# Designing a minibinder against a bacterial acyltransferase

The binder covers a patch where two target helices meet neighbouring loops, with hydrophobic side chains bordered by lysines and arginines. The target is an acyltransferase from a Gammaproteobacteria bacterium, and the binder has 66 residues. All structures and binding outcomes here are computed, not measured.

Target sequence: MVDIEDYRLGETDELLQFETHAENSLAANHMAKQCQRTLNIISRKLDPVVFDTEEFADAVKYLAIRHRRAKIQIIVFETDTIVKRGHRLLELSGKLSSFIELRKAHYSFDAYNECLMVADATGYIHRKNGERYEGTLNFKDRRHARISLKQFAEMWELATPDPDLRKIIL

Starting binder: NDDDDGGSDDLPGETNEEKIRRKLRRIYDVASFLVNHPSEVSEKEFKDAVKSNGFTLDDIKKILAQ

Backbone model:
Amino acid sequence: MVDIEDYRLGETDELLQFETHAENSLAANHMAKQCQRTLNIISRKLDPVVFDTEEFADAVKYLAIRHRRAKIQIIVFETDTIVKRGHRLLELSGKLSSFIELRKAHYSFDAYNECLMVADATGYIHRKNGERYEGTLNFKDRRHARISLKQFAEMWELATPDPDLRKIIL
Amino acid sequence: NDDDDGGSDDLPGETNEEKIRRKLRRIYDVASFLVNHPSEVSEKEFKDAVKSNGFTLDDIKKILAQ
């Protein structure tokens, strides 16, 4: 994957392809650090190598404490696994619950196997198969982001807080 | 830099009091995090959060005393 250090959320309109979890993680970190308003994630297992790193969790924390209107919404499926392992984003959601919310997807979406992150309704990272780490990203594609957020909203509306997700609040 | 856009933040059927209370809970969450989890916040992050939220030390104390 090309060097994205100079890519700016909401400015750099370039479709990139990535093939590894390391590339996915690098892109997720750089995009989340620049996020100023909304972060929307769909991930069945909330993949630790991408979403449970110190750098990503710090970016999410920083978004929440620095932006009064920040909204971080996360849809997951395999909540038992996430809770048993532990996850930095789950811990943060307990400490910053007005800003960070995890919900379990409704069973009607059990066939959904993609991984999606949308930042500020403009940048996205997308894996069509969440079991693999190849995918595409763009720091500015508002059309793609809007379509992705429409799908997100449909799933979010039916998603519910899972009792297991709440038990790790300290 | 207090509130940026109240219109996009409204919830259906929400009274003015409910809106104010919801905004106060968001303020409380940030203040509580800053005070109760100092090892999770760098000095820079703390200063940025205080500046962005318009906190005074007295405001934080009032929130946490409730």
């Amino acid at each position: 994957m090309v060097d994205i250090e100079d890519y700016r959320l909401g400015e750099t309109d370039e479709l990139l392809q990535f093939e590894t979890h390391a590339e996915n993680s690098l892109a997720a970190n750089h995009m989340a650090k620049q996020c100023q308003r909304t972060l929307n994630i769909i991930s069945r297992k909330l993949d630790p190598v991408v979403f449970d790193t110190e750098e990503f969790a710090d970016a999410v924390k920083y978004l929440a404490i620095r932006h009064r209107r920040a909204k971080i919404q996360i849809i997951v499926f395999e909540t038992d696994t996430i809770v048993k392992r532990g996850h930095r984003l789950l811990e943060l959601s307990g400490k910053l619950s007005s800003f960070i919310e995890l919900r379990k997807a409704h069973y009607s979406f059990d066939a959904y196997n993609e991984c999606l992150m949308v930042a500020d309704a403009t940048g996205y990272i997308h894996r069509k198969n969440g079991e693999r780490y190849e995918g595409t990203l763009n720091f500015k594609d508002r059309r793609h982001a809007r379509i992705s957020l429409k799908q997100f909203a449909e799933m979010w509306e039916l998603a519910t807080p899972d009792p297991d997700l709440r038990k790790i609040i300290l | 830099n207090d509130d940026d856009d109240g219109g996009s933040d409204d919830l259906p059927g929400e009274t003015n009091e409910e809106k104010i209370r919801r905004k106060l809970r968001r303020i409380y969450d940030v203040a509580s995090f800053l005070v109760n989890h100092p090892s999770e916040v760098s000095e820079k992050e703390f200063k940025d959060a205080v500046k962005s939220n318009g906190f005074t030390l007295d405001d934080i104390k009032k929130i946490l005393a409730q």

The starting binder is the first lead, and each mutant is built on the current lead and compared with it.

## F33Y+E45Q

The binder's F33, in helix 1, packs against the target's K61, I65, L92, K95 and L96. E45, in helix 2, pairs with target K61 and rests on Y62. Can I order this mutant without expecting to lose binding?

Yes, predicted binding improves, and it becomes the current lead. Y33 keeps most of that packing, while Q45 trades the salt bridge for hydrogen bonds to target D58 and K61. A neutral amide may suit this mixed-charge spot, though neither replacement is tested alone.

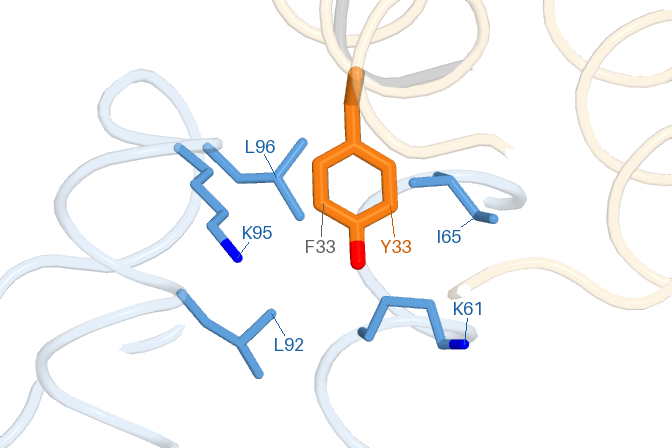
F33Y beside target K61, I65, L92, K95 and L96, with the old side chain gray, the new one orange and the target blue. The close-ups each come from a single predicted structure, whose polar contacts are dashed; a bond that most other predictions lack is treated as absent in the text.

## S8T+R26L+D29N+E40A

Binder S8 grazes target R69, R26 lies against target S98 and F99, D29 hydrogen-bonds to target S98, and E40 pairs with target K95. Claim: this mutant is predicted to bind better. Agree or disagree?

Disagree; it fares far worse, with no reliable placement on the target. Removing three charged side chains probably strips away polar anchoring.

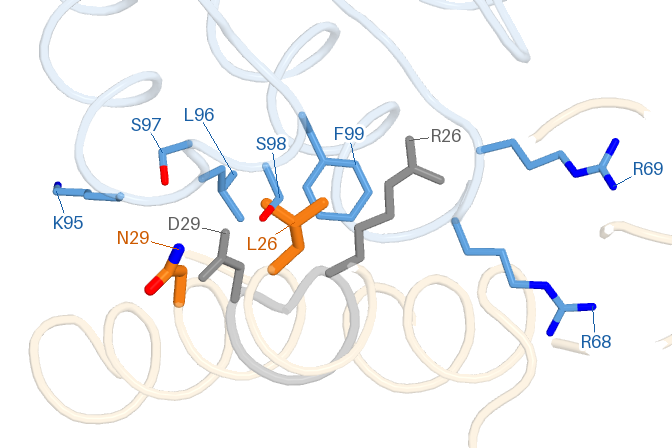
R26L and D29N overlaid on the earlier pose, near target R68, R69 and K95 to F99.

## D2S+D5E+V30A+E40S

The binder's D2 and D5 contact target R69, V30 packs on target I65 and F99, and E40 pairs with target K95. Does this mutant reduce predicted binding?

Yes, sharply, and its pose is uncertain. Alanine may leave a hydrophobic gap, and serine cannot keep E40's salt bridge.

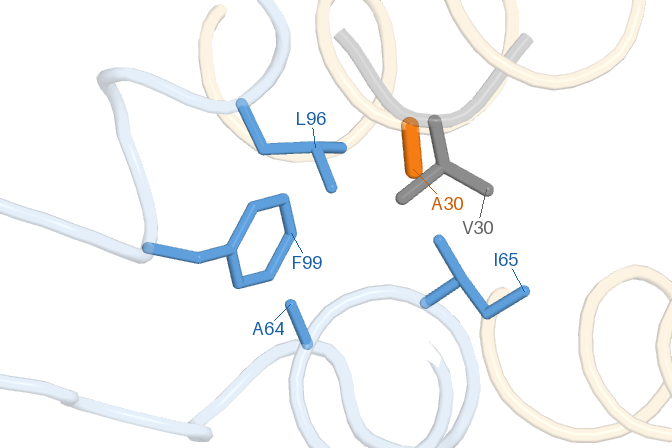
V30A near target A64, I65, L96 and F99.

## H37N+A49S

Binder H37, in a loop, leans on target K95, and A49, in helix 2, on target I65. Can I order this pair and expect to keep binding?

Yes, predicted binding holds steady, and the lead stays. N37 hydrogen-bonds to target K95, and S49 to the backbone of target I65. These bonds may merely replace bonds to water.

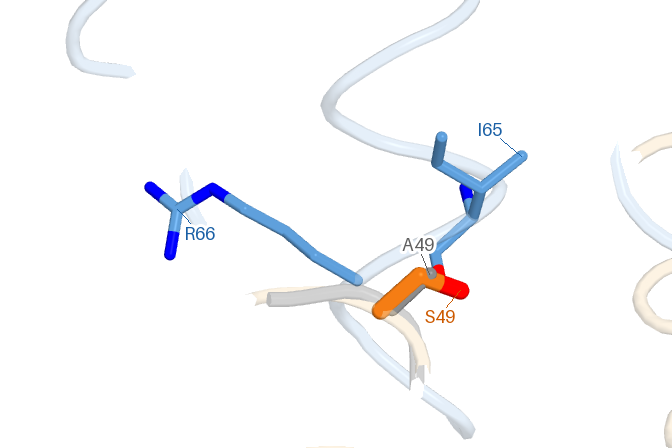
A49S beside target I65 and R66.

## G6D+A49S+N53F+F55M

Binder G6 brushes target R69, A49 packs on target I65, and N53 hydrogen-bonds to that residue's backbone. F55 has no lasting contact. Claim: predicted binding improves. Agree or disagree?

Agree, and all four replacements enter the current lead. F53 spreads across target I65, R66, H67, R68 and F99, S49 bonds to the I65 backbone, and M55 stays clear. Binder D6 pairs with target R69, and the unchanged D9 now pairs with target R37 and R69. Since A49S accompanied no gain earlier, the aromatic packing and salt bridges are the likelier contributors.

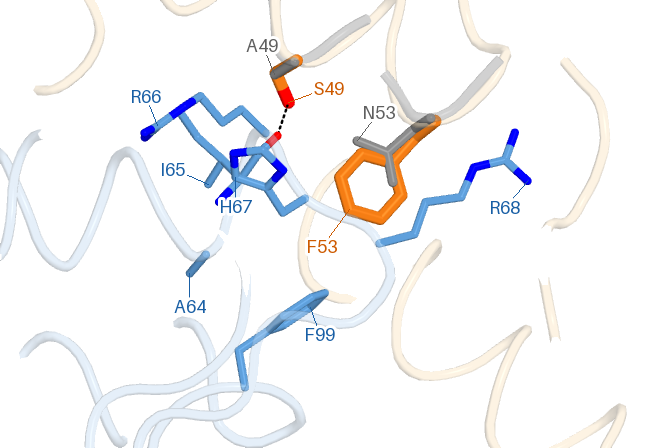
N53F and A49S beside target A64 to R68 and F99.

## D9N+S49L+F53L+G54K

Binder D9 pairs with target R37 and R69, S49 bonds to target I65, and F53 covers the adjoining patch. G54 makes no steady contact. Does predicted binding fall?

Yes, a long way. N9 only reaches the backbone of target R69, and binder D6 loses its salt bridge too. L49 packs without hydrogen-bonding, while L53 and K54 find no steady partner. Lost charge pairing and ring packing probably both matter.

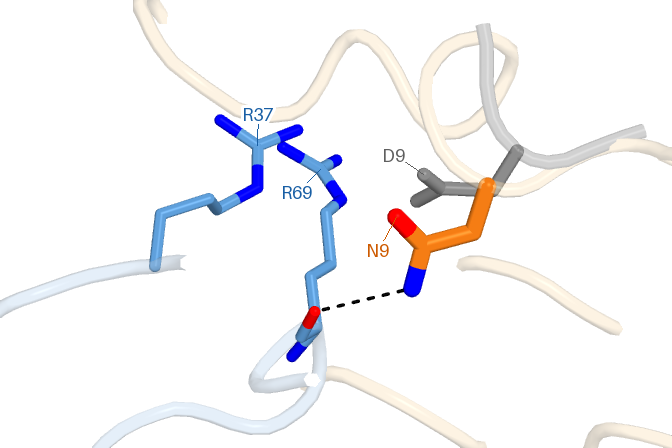
D9N near target R37 and R69.

## R26Y+Y33H

Binder R26 hydrogen-bonds to the backbone of target R68, A70 and S98, while Y33 sits among target I65, L92 and L96. Can I order this without an expected loss?

No, predicted binding drops steeply, and no dependable pose emerges. Tyrosine cannot copy arginine's spread of hydrogen-bond donors, and histidine may be too small and polar for its site.

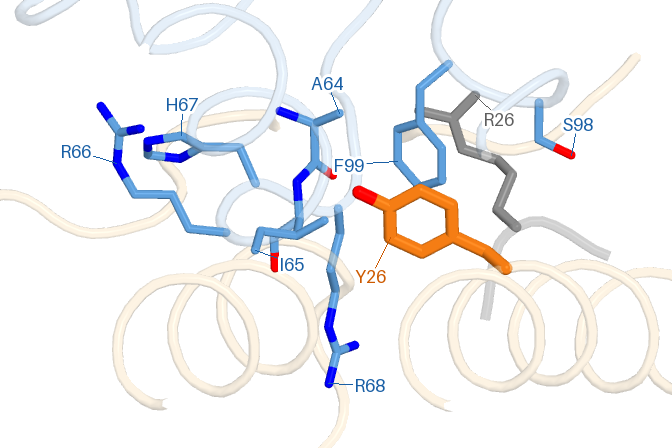
R26Y overlaid on the earlier pose, near target A64 to R68, S98 and F99.

## R25K+H37N

Binder R25 only skims target S98, and H37 rests on target K95. Claim: this mutant is a better binder in the model. Agree or disagree?

Disagree; it is about equal and is not kept. K25 stays peripheral, and N37 both packs on and hydrogen-bonds to target K95. These edge positions seem to tolerate mild changes.

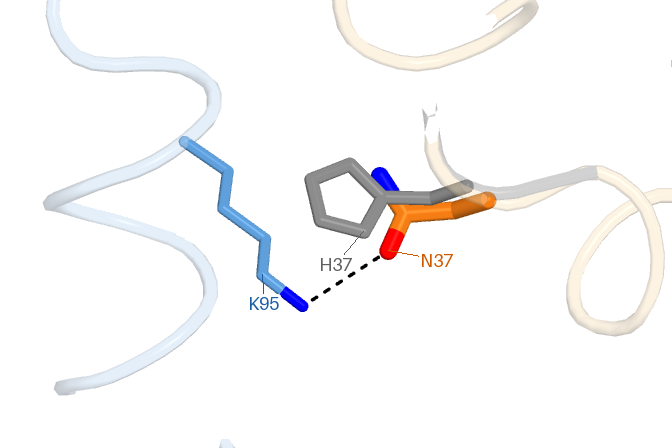
H37N beside target K95.

## N1H+R26M+Q45E+D48S

Binder N1 has no steady partner, R26 grips the target's loop backbone, Q45 bonds to target D58 and K61, and D48 to target Y62. Does this reduce predicted binding?

Yes, greatly. M26 still packs on target S98 and F99 but loses the backbone bonds. E45 pairs with target R66, S48 loses contact, H1 makes none, and binder D9's salt bridges vanish. Packing alone seems a poor substitute for this polar network.

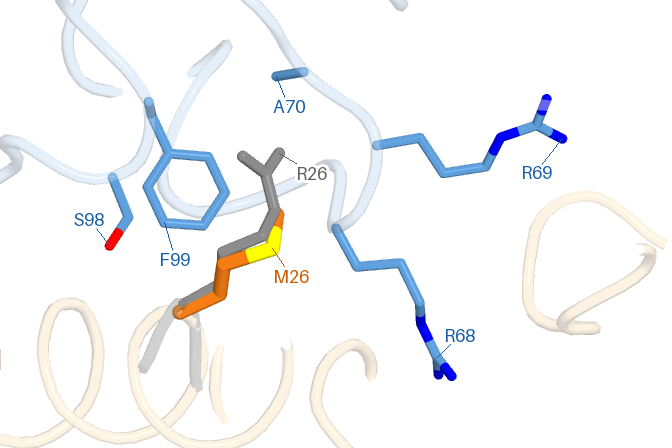
R26M near target R68, R69, A70, S98 and F99.

## D9Q+Y33I+K44M+S49L

Binder D9 pairs with target arginines, Y33 fills the leucine-lined site, and K44 and S49 hydrogen-bond to target Y62 and I65 respectively. Can I order this and expect binding to last?

No, the prediction is far worse, with no settled pose. The mutant gives up a charge, a ring and hydrogen-bonding groups, any of which could matter.

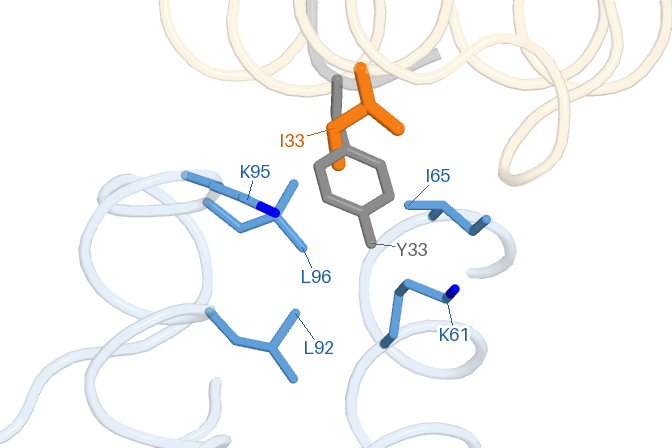
Y33I near target K61, I65, L92, K95 and L96.

## N1E+K44F+S52F+F53E

Binder N1 is free, K44 bonds to target Y62, S52 to target R66 and R68, and F53 packs between target I65 and F99. Claim: modelled binding rises. Agree or disagree?

Disagree; it falls heavily, and the placement is unreliable. Glutamate plausibly suits the hydrophobic patch poorly, and neither new phenylalanine side chain can hydrogen-bond.

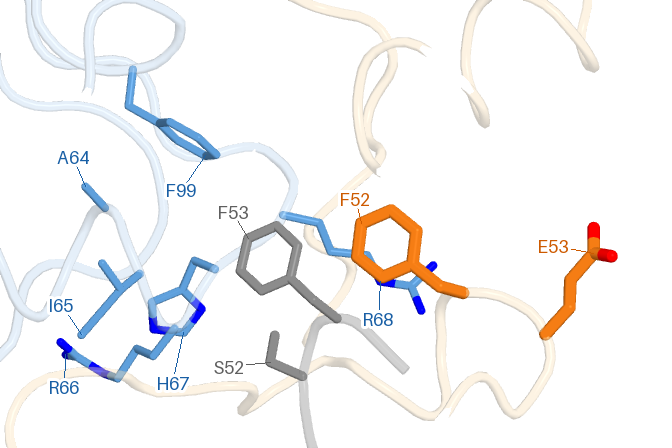
F53E and S52F overlaid on the earlier pose, near target A64 to R68 and F99.

## D4N+D6E+V30A+F53Y

Binder D4 grazes target R69 and D6 pairs with it, while V30 and F53 both pack on target I65 and F99. Is predicted binding reduced?

Yes, severely, leaving no trustworthy pose. V30A appears in a second large loss, which casts suspicion on it, although tyrosine's hydroxyl may also fit badly.

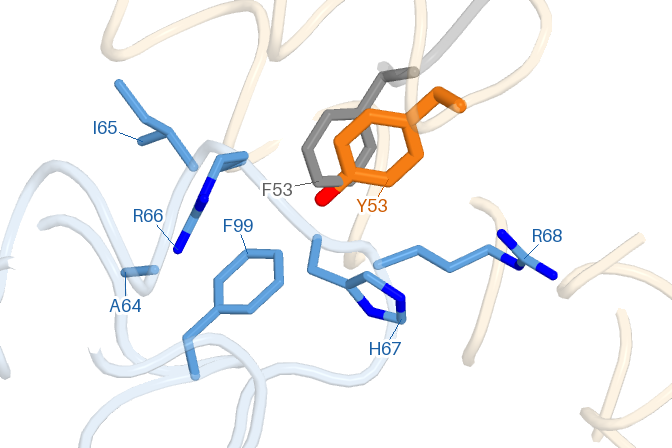
F53Y near target A64 to R68 and F99.

## S8K+Y33E

Binder S8 hydrogen-bonds to target R69, and Y33 lies against target L92 and L96. Can I order this pair without risking predicted binding?

No, it drops substantially, and the pose is unresolved. Lysine may repel the arginine, and burying glutamate beside leucines is probably costly despite the nearby target lysines.

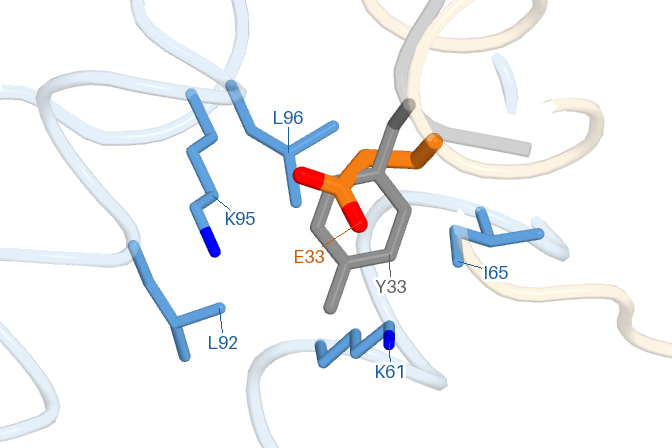
Y33E near target K61, I65, L92, K95 and L96.

## R26A+Y33F+E40D+F53P

Binder R26 holds the target's loop backbone, E40 pairs with target K95, and Y33 and F53 flank target I65. Claim: this mutant should bind better in the model. Agree or disagree?

Disagree; it is far worse and has no convincing pose. F33 sat at the starting interface, so suspicion falls on losing arginine, shortening the acid or putting proline in helix 2.

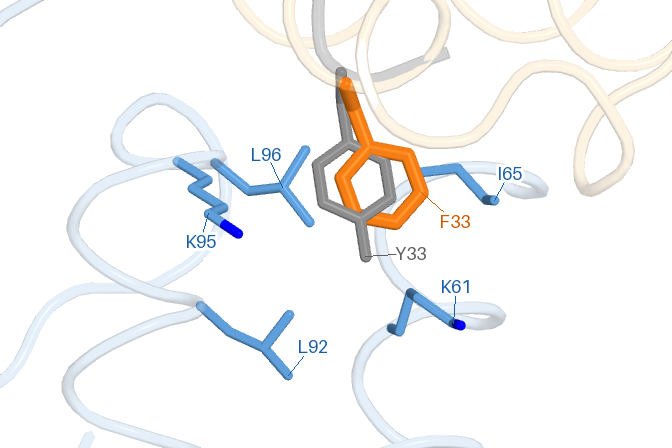
Y33F near target K61, I65, L92, K95 and L96.

## Y33E+H37D+Q45V+D48W

Binder Y33 and H37 pack on target K95, while Q45 bonds to target D58 and K61, and D48 to target Y62. Does computed binding decline?

Yes, drastically, with no clear placement. Y33E again puts charge in a hydrophobic site, and valine and tryptophan probably disrupt helix 2's hydrogen bonds.

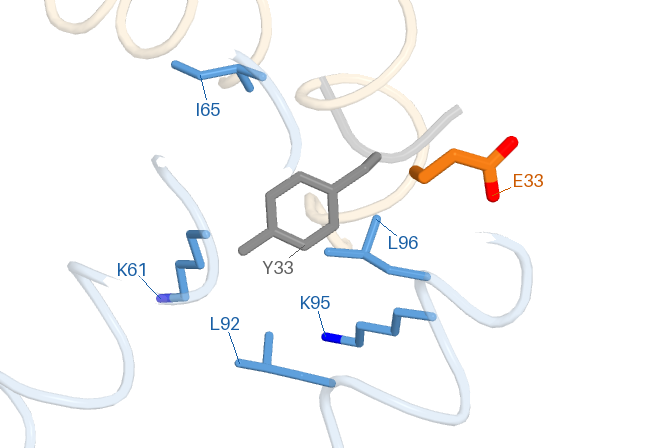
Y33E among target K61, I65, L92, K95 and L96.

## Y33E+L34K+Q45R+D48K

Binder Y33 packs on target I65 and L34 just brushes it, while Q45 and D48 lie against target Y62. Can I order this expecting binding to survive?

No, predicted binding collapses, and the pose is doubtful. Beyond the lost ring, the new positive charges may repel the target's K61 and R66.

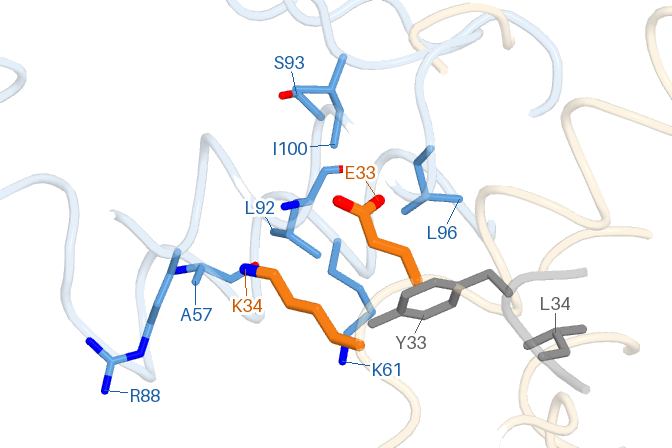
Y33E and L34K overlaid on the earlier pose, near target A57, K61, R88, L92, S93, L96 and I100.

## D4N+S8A+R25G+Y33L

Binder D4 and R25 lightly touch target R69 and S98 respectively, S8 bonds to target R69, and Y33 fills its hydrophobic site. Claim: predicted binding improves. Agree or disagree?

Disagree; it is far worse, with no firm pose. Leucine may not replace a flat ring, though glycine could also loosen helix 1.

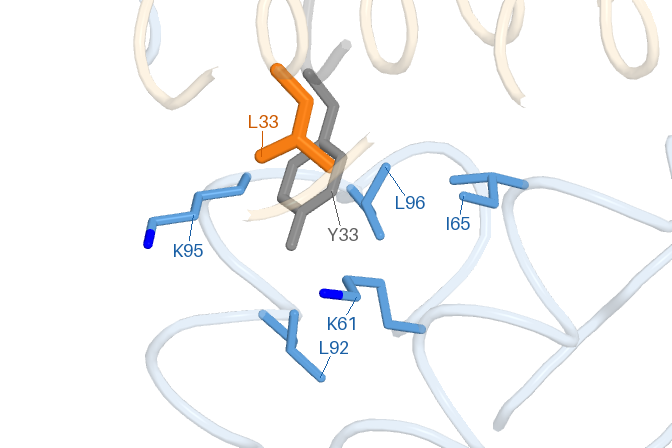
Y33L near target K61, I65, L92, K95 and L96.

## What the target asks of a binder

The best design carries G6D+F33Y+E45Q+A49S+N53F+F55M. It is predicted to bind far better than the start, with a confidently modelled interface.

Final binder: NDDDDDGSDDLPGETNEEKIRRKLRRIYDVASYLVNHPSEVSEKQFKDSVKSFGMTLDDIKKILAQ

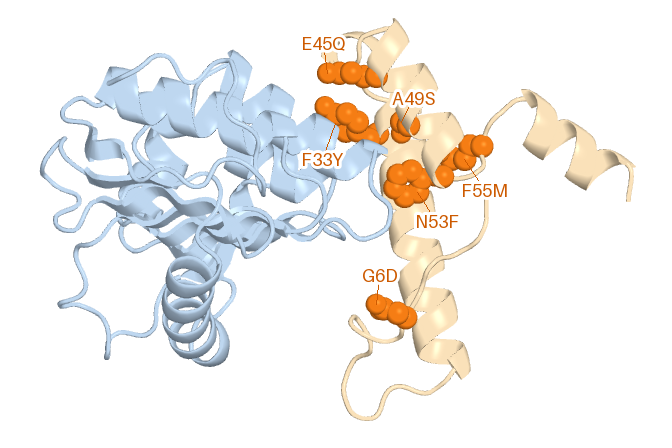
The final complex, with the target pale blue, the binder pale orange and changed side chains as orange spheres.

Because replacements came in groups, individual preferences remain inferences. The predictions favor a hydrophobic centre around target I65, L96 and F99, supplied by valine at binder position 30, tyrosine or phenylalanine at 33 and phenylalanine at 53. Around it, they favor arginine at 26 for the target's loop backbone, D29 for target S98, and acids at 6, 9 and 40 for target R37, R69 and K95. Along helix 2, they favor polar K44, Q45, D48, S49 and S52 facing the target's D58 to R68 stretch.

Binder positions 25 and 37 appear to tolerate mild changes. The predictions argue against shrinking or charging the hydrophobic centre, replacing R26, removing the acids that pair with the target, or adding positive charge opposite its lysines and arginines.